A phenylalanine in a loop, accompanied by hydrophobic side chains and arginines from nearby helices, marks the site on this target, an HPt domain-containing protein from Phyllobacteriaceae. The binder is a three-helix miniprotein of 63 residues. Every structure described here is predicted, and every verdict on binding is computed from those models rather than measured.

Target sequence: MRKQGAASGRQRCALRDDPLLNIPPSGHGALPISTDPFAPLRQRFLARCADQLAELKAAREGAPLPGNDPLIRLAHSLAGAAGTFGFPEISARASALETLLVDQEDASAIGAALDALIAEIERALK

Starting binder: SEEEAEREAKIIAKMMISMLENALEHGGPGPNPMKELKNMMARQAKKKGLAERIVKQIRKQIQ

The predicted pose of the binder on its target:
Amino acid sequence: MRKQGAASGRQRCALRDDPLLNIPPSGHGALPISTDPFAPLRQRFLARCADQLAELKAAREGAPLPGNDPLIRLAHSLAGAAGTFGFPEISARASALETLLVDQEDASAIGAALDALIAEIERALK
Amino acid sequence: SEEEAEREAKIIAKMMISMLENALEHGGPGPNPMKELKNMMARQAKKKGLAERIVKQIRKQIQ
């Protein structure tokens, strides 16, 4: 029985939980300098999510795409990056969408997965 | 030496930033890029002064 190891159970936010990287707060309110040195890269991830949100919404609305490959690549890259930067809910929804696209599921299932992914991204940007 | 520690910290910070920038583009360079990064930082924390130098370099280079 083959294991789908990437999809199950490991959605840990390592950057947010690492004591070296997420040093709680001798400095809350004292300096404007972030205590998490990777926060700018996390913000770059969120900025890319905002850009990709427009593409996801266009796909939801039936914009003409040349097949599933562009959306599969987006979902795959987003699932990995979201897991890396501590957004396991986005990662899970992106992985579910990728699976449905690869399996060529019907438009209703893909639409529901797109809606779920869009909602998680909007929650993270808020 | 302090000069060697500073140079080492600069290189390590660049490697860590490059790993995370690759993850932004491609979803990660391997099966657990964040676990690898966390382990690197934990090992560097055991070398006095190097972890602090690495954090300073990360902040500088990410700017």

At the outset, binder helix 1 lays Met16, Leu20, Ala23 and Leu24 across the target's Phe38, Leu41, Phe45, Thr84 and Phe85, while its Glu21 and Glu25 form salt bridges with target Arg44 and Arg48. Helix 2 reaches the target's Asp18, Leu20 and Thr84, and helix 3 covers its Pro37, Phe38, Pro40 and Leu41. Each trial makes one mutation in the reference, the best binder so far, and is judged against it.

The first trial, N32K, is predicted to be neutral. Neither asparagine nor lysine holds a steady contact with the target from this binder loop, and although the pose shifts, the starting design remains the reference.

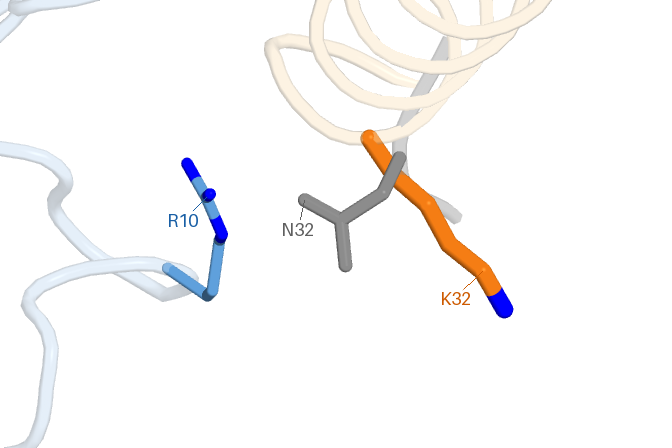
N32K near target Arg10, with the old side chain in gray, the new one in orange and the target in blue. Throughout, dashed lines are the polar contacts of just the one model drawn; only those that persist from model to model count as bonds in the text.

R59L, in helix 3, is expected to hurt. The arginine rests against target Pro37, whereas the leucine variant cannot be placed on the target with confidence. The long, charged side chain may suit this position better, and it stays.

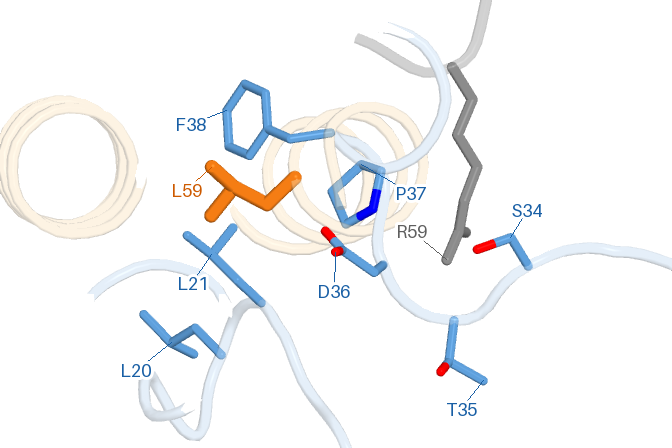
R59L laid onto the earlier pose, with target Leu20, Leu21 and Ser34 through Phe38.

For A42F, in helix 2, the prediction is neutral. The pose moves, but the large ring finds no more lasting contact with the target than the methyl group does, and the mutation is set aside.

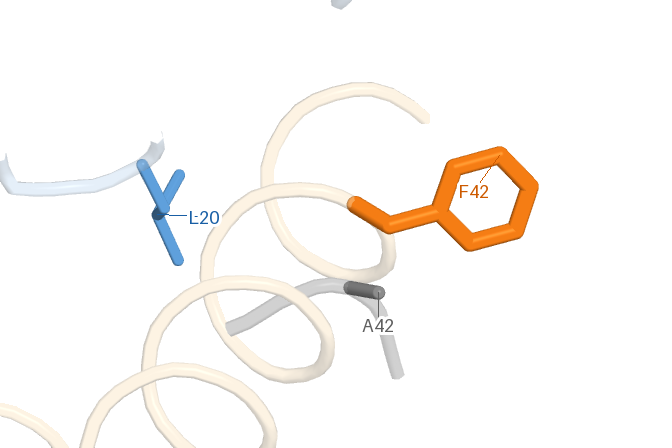
A42F with target Leu20.

I62L is predicted to be strongly beneficial and enters the reference. Both isomers sit at the end of helix 3 against target Phe38, Pro40 and Leu41, so a change of partners cannot explain the gain. Leucine branches farther from the backbone and generally favors helices more, which may let it settle better into this hydrophobic patch.

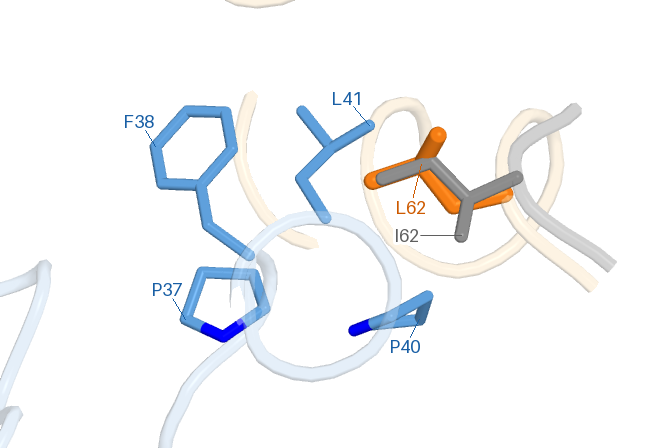
I62L among target Pro37, Phe38, Pro40 and Leu41.

L50M, also in helix 3, is expected to help and is carried forward. Neither side chain steadily touches the target. The contacts leave the gain unexplained, though an effect on the binder's own packing is possible.

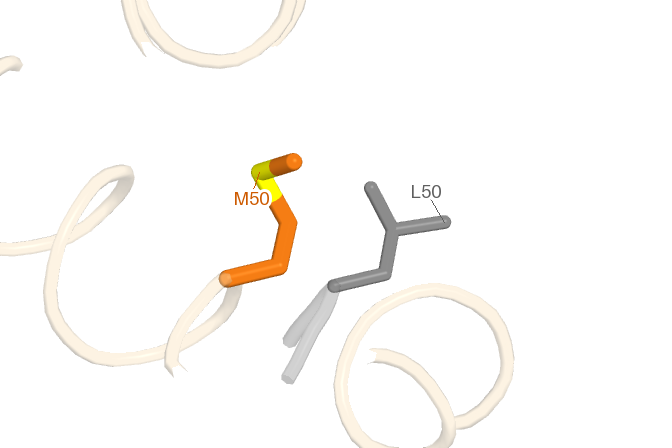
L50M, with no target residue close enough to draw.

In helix 1, I17M is predicted to be strongly deleterious. Isoleucine only grazes target Phe38 and Leu41, yet with methionine the model finds no reliable arrangement of the complex. Ile17 is retained; perhaps its compact, branched shape braces the binder just behind the interface.

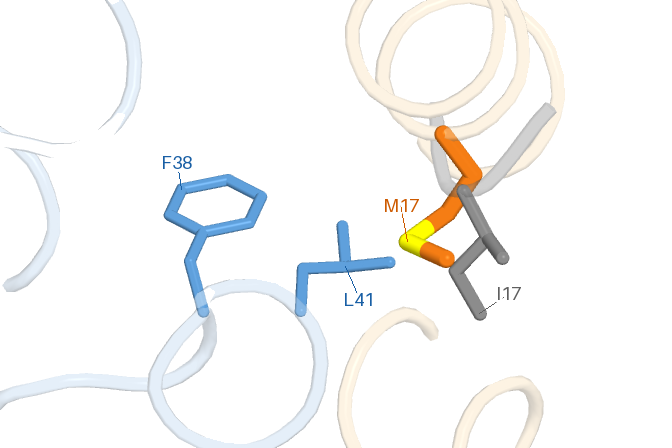
I17M beside target Phe38 and Leu41.

The mutation V55W is expected to hurt and is not kept. Valine in helix 3 meets target Pro37, and tryptophan extends to Phe38 as well. Elsewhere, binder Pro33 gains target Thr84, but binder Leu24 loses its backbone hydrogen bond to target Arg48. Accommodating the indole may disturb the rest of the interface.

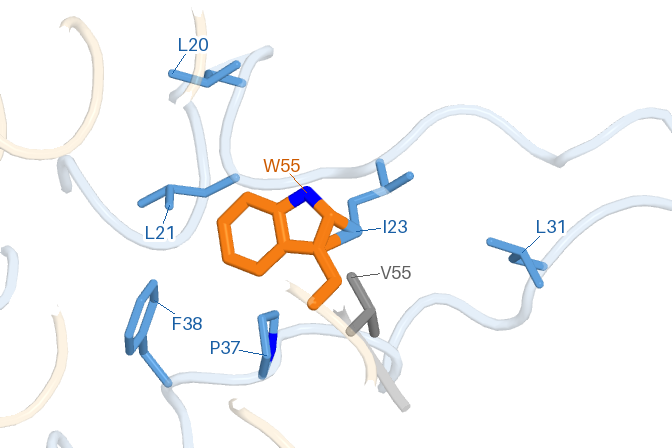
V55W with target Pro37, Phe38 and neighbors including Leu20 and Leu21.

N39D should make little difference to predicted binding. Neither the amide nor the acid engages the target from this helix 2 position. Binder Leu37 comes to lie against target Phe38, without evident benefit, and the reference stands.

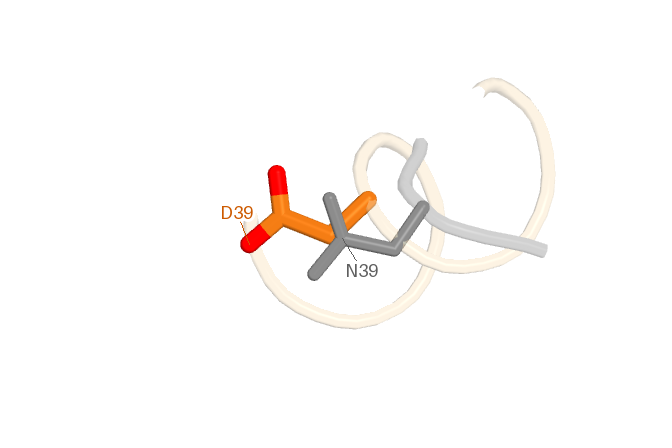
N39D, with no target residue within drawing range.

Shortening an acid in helix 1, E25D, is predicted to be neutral. Aspartate preserves the salt bridge to target Arg48, suggesting that the flexible arginine accepts either length. Binder Pro29 also meets target His76, but Glu25 stays.

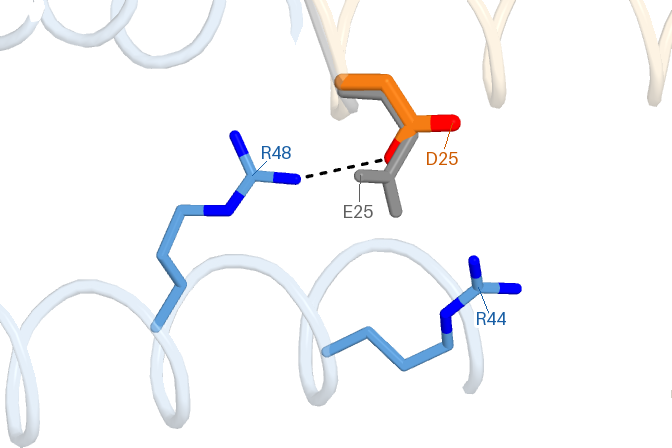
E25D with target Arg44 and Arg48.

L37V, in helix 2, is predicted to be beneficial and joins the reference. Leucine merely brushes the target's Leu20, whereas valine lies against its Phe38. Binder Met34 also gains target Phe38 and Phe85, and binder Pro33 gains target Thr84. The smaller side chain seems to let the helix seat more closely on the aromatic patch.

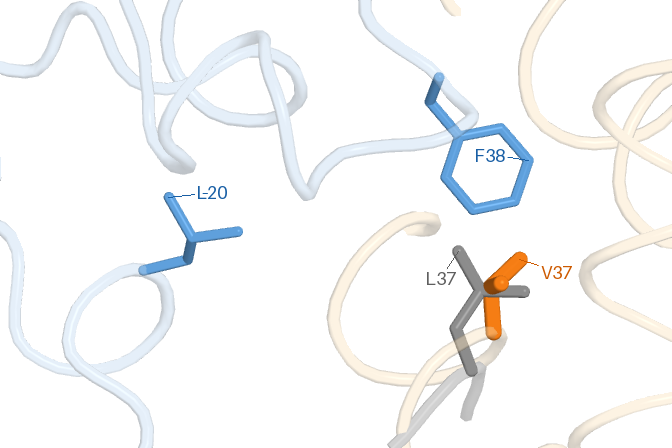
L37V with the target's Leu20 and Phe38.

The binder mutation L20I is expected to hurt, so leucine remains. Either isomer contacts target Phe38, Leu41 and Phe85 from helix 1. Binder Glu21 and Lys38 pick up target Leu41 and Leu21, respectively, but binder Met34 loses target Phe85. Branching next to the backbone may fit this cluster poorly.

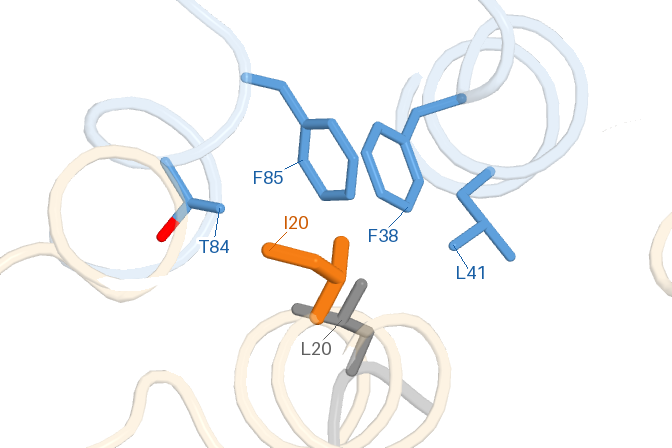
L20I among target Phe38, Leu41, Thr84 and Phe85.

With V55I, the predicted effect is neutral. Isoleucine keeps valine's contact with target Pro37 and adds Pro19. The position appears to tolerate one extra carbon more readily than a bulky ring, and the reference keeps valine.

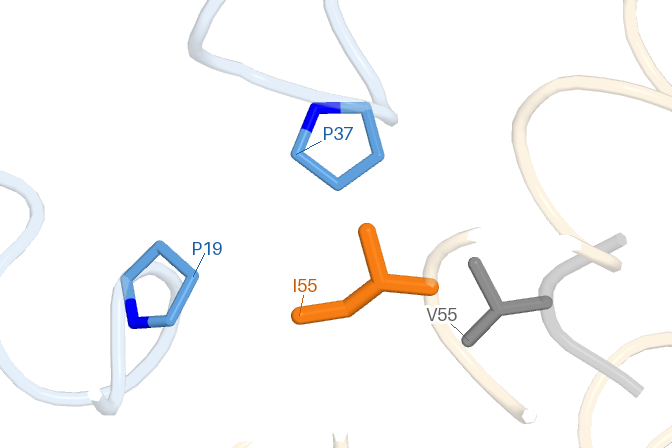
V55I with target Pro19 and Pro37.

L24K, in helix 1, is predicted to be deleterious and is dropped. Leucine nestles among target Arg44, Phe45, Arg48 and Phe85. In a shifted pose, lysine instead touches target Ser77, with a backbone hydrogen bond, and brings its positive charge near Arg48. Binder Glu25 loses its salt bridge, and binder Pro33 leaves target Thr84. Repulsion and lost hydrophobic contact probably both contribute.

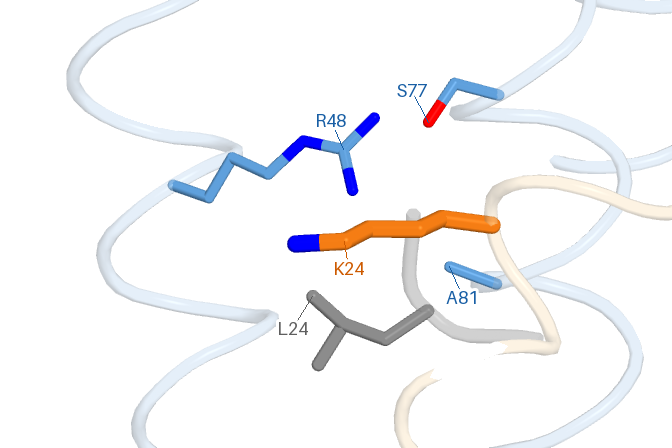
L24K with target Arg48, Ser77 and Ala81, the old binder laid onto the new pose.

At the start of helix 2, P33L is expected neither to help nor to hurt. Both residues touch target Thr84. Binder Gly27 and Gly30 gain backbone hydrogen bonds to target Ala81 and Thr84, and binder Pro31 meets target Gly83, but binder Met34 gives up target Phe38 and Thr84. Gains and losses may cancel, and proline stays.

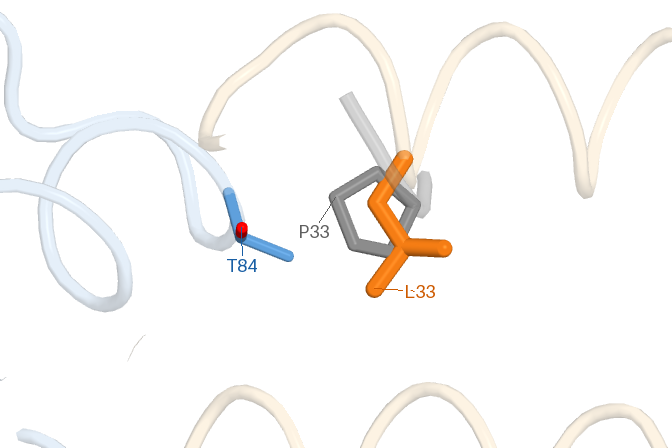
P33L with target Thr84, the old binder laid onto the new pose.

For M34H, the prediction is deleterious. Methionine spans target Phe38, Thr84 and Phe85 from helix 2; histidine trades these for a hydrogen bond to target Asp18, and binder Pro33 loses target Thr84. The polar contact apparently cannot replace the nonpolar ones, and the reference is unchanged.

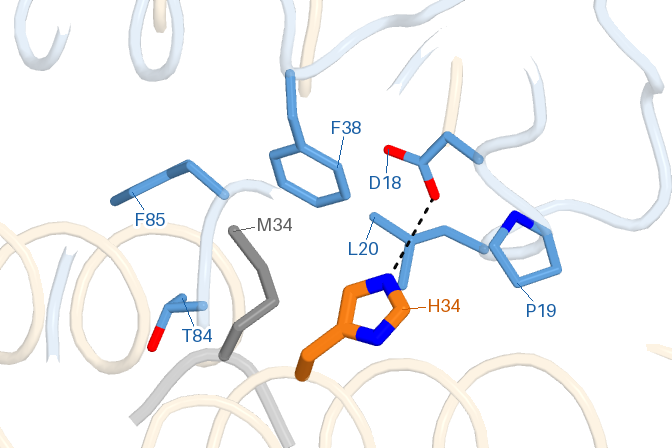
M34H with target residues including Asp18, Phe38, Thr84 and Phe85.

At the same position, M34S is expected to hurt greatly. Serine holds none of methionine's contacts, and the pose shifts. Binder Met16 gains the target's Leu20, Leu21 and Phe38, but target Arg48 loses its packing with binder Leu24 and its salt bridge with Glu25, and binder Pro33 parts from target Thr84. Both substitutions suggest a need for nonpolar reach, and methionine is kept.

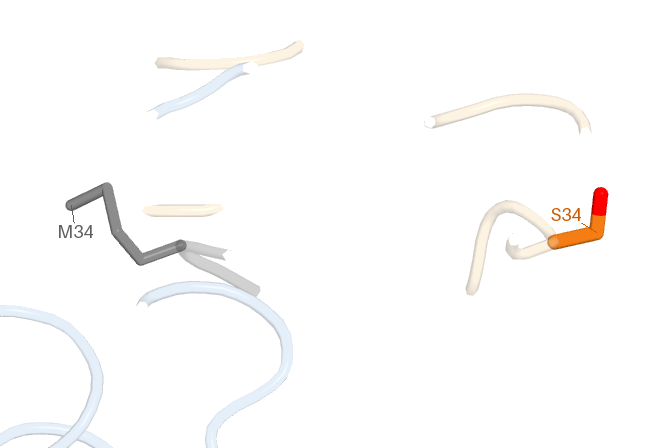
M34S, the old binder laid onto the new pose, with no target residue close enough to draw.

L20Y is predicted to be strongly deleterious and is not adopted. Tyrosine keeps leucine's target partners and adds Thr84, while binder Met16 gains target Phe38. Binder Met34, however, loses both phenylalanines. As with isoleucine, a different shape here seems to displace a neighbor from the aromatic patch.

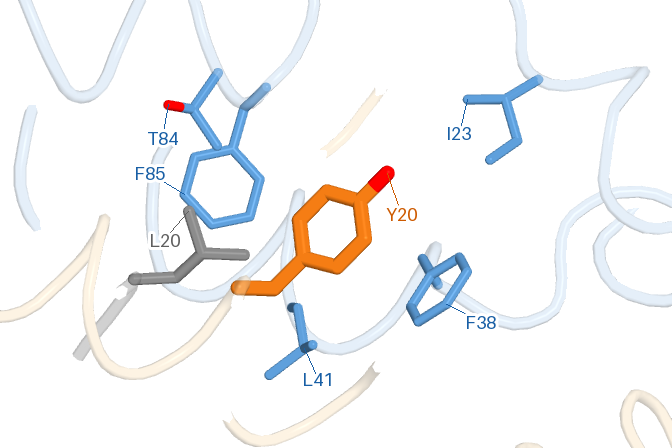
L20Y among target Ile23, Phe38, Leu41, Thr84 and Phe85.

In the loop after helix 1, G27P is predicted to be neutral. Proline presses against target Ser77, Gly80 and Ala81, which glycine only skims. Closer contact with this surface seems to add little, and glycine remains.

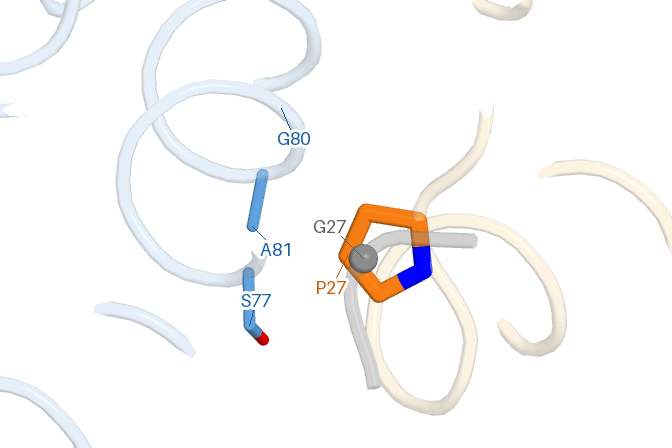
G27P beside target Ser77, Gly80 and Ala81.

I58V is expected to leave binding about the same and is not carried forward. Valine retains isoleucine's contacts from helix 3 to target Pro37 and Phe38. That phenylalanine gains binder Met16 and loses binder Leu62, possibly an even exchange.

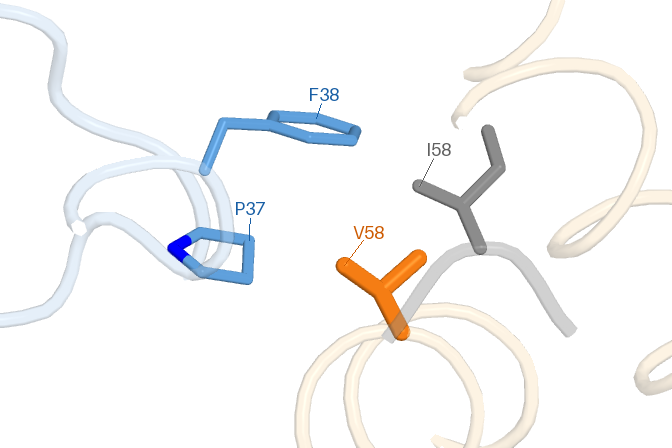
I58V with target Pro37 and Phe38.

The best design combines L37V, L50M and I62L. Its interface is modelled with confidence, and its predicted binding is far better than that of the start.

Final binder: SEEEAEREAKIIAKMMISMLENALEHGGPGPNPMKEVKNMMARQAKKKGMAERIVKQIRKQLQ

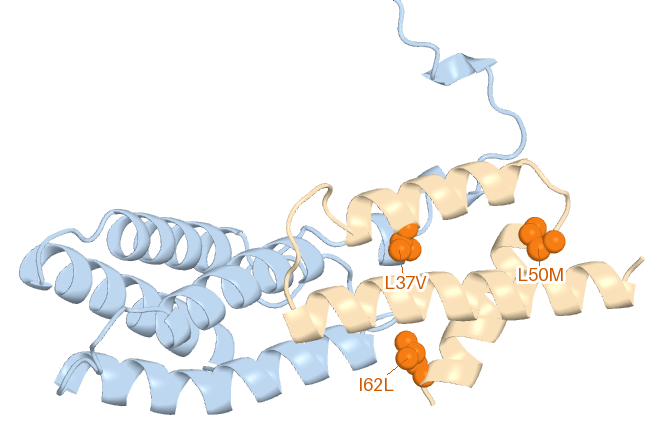
The final complex, with the target pale blue, the binder pale orange and side chains that differ from the start as orange spheres.

The predictions favor a closely fitted nonpolar surface around the target's Phe38, Leu41 and Phe85. On the binder, that means leucine at 20 and 62, methionine at 34 and the smaller valine at 37. A leucine at binder position 24 extends this surface to target Phe45, while acids at 21 and 25 pair with target Arg44 and Arg48, either acid serving at 25. Target Pro37 is suited by valine or isoleucine at binder positions 55 and 58, with arginine at 59. Binder Ile17 and Met50 are also favored, despite little or no direct contact.

The changes to avoid in the binder, according to these models, are a positive charge at 24, a polar residue at 34, and a bulky aromatic ring at 20 or 55. Additional contacts alone promise no predicted gain, and within the hydrophobic cluster even the choice between leucine and isoleucine matters.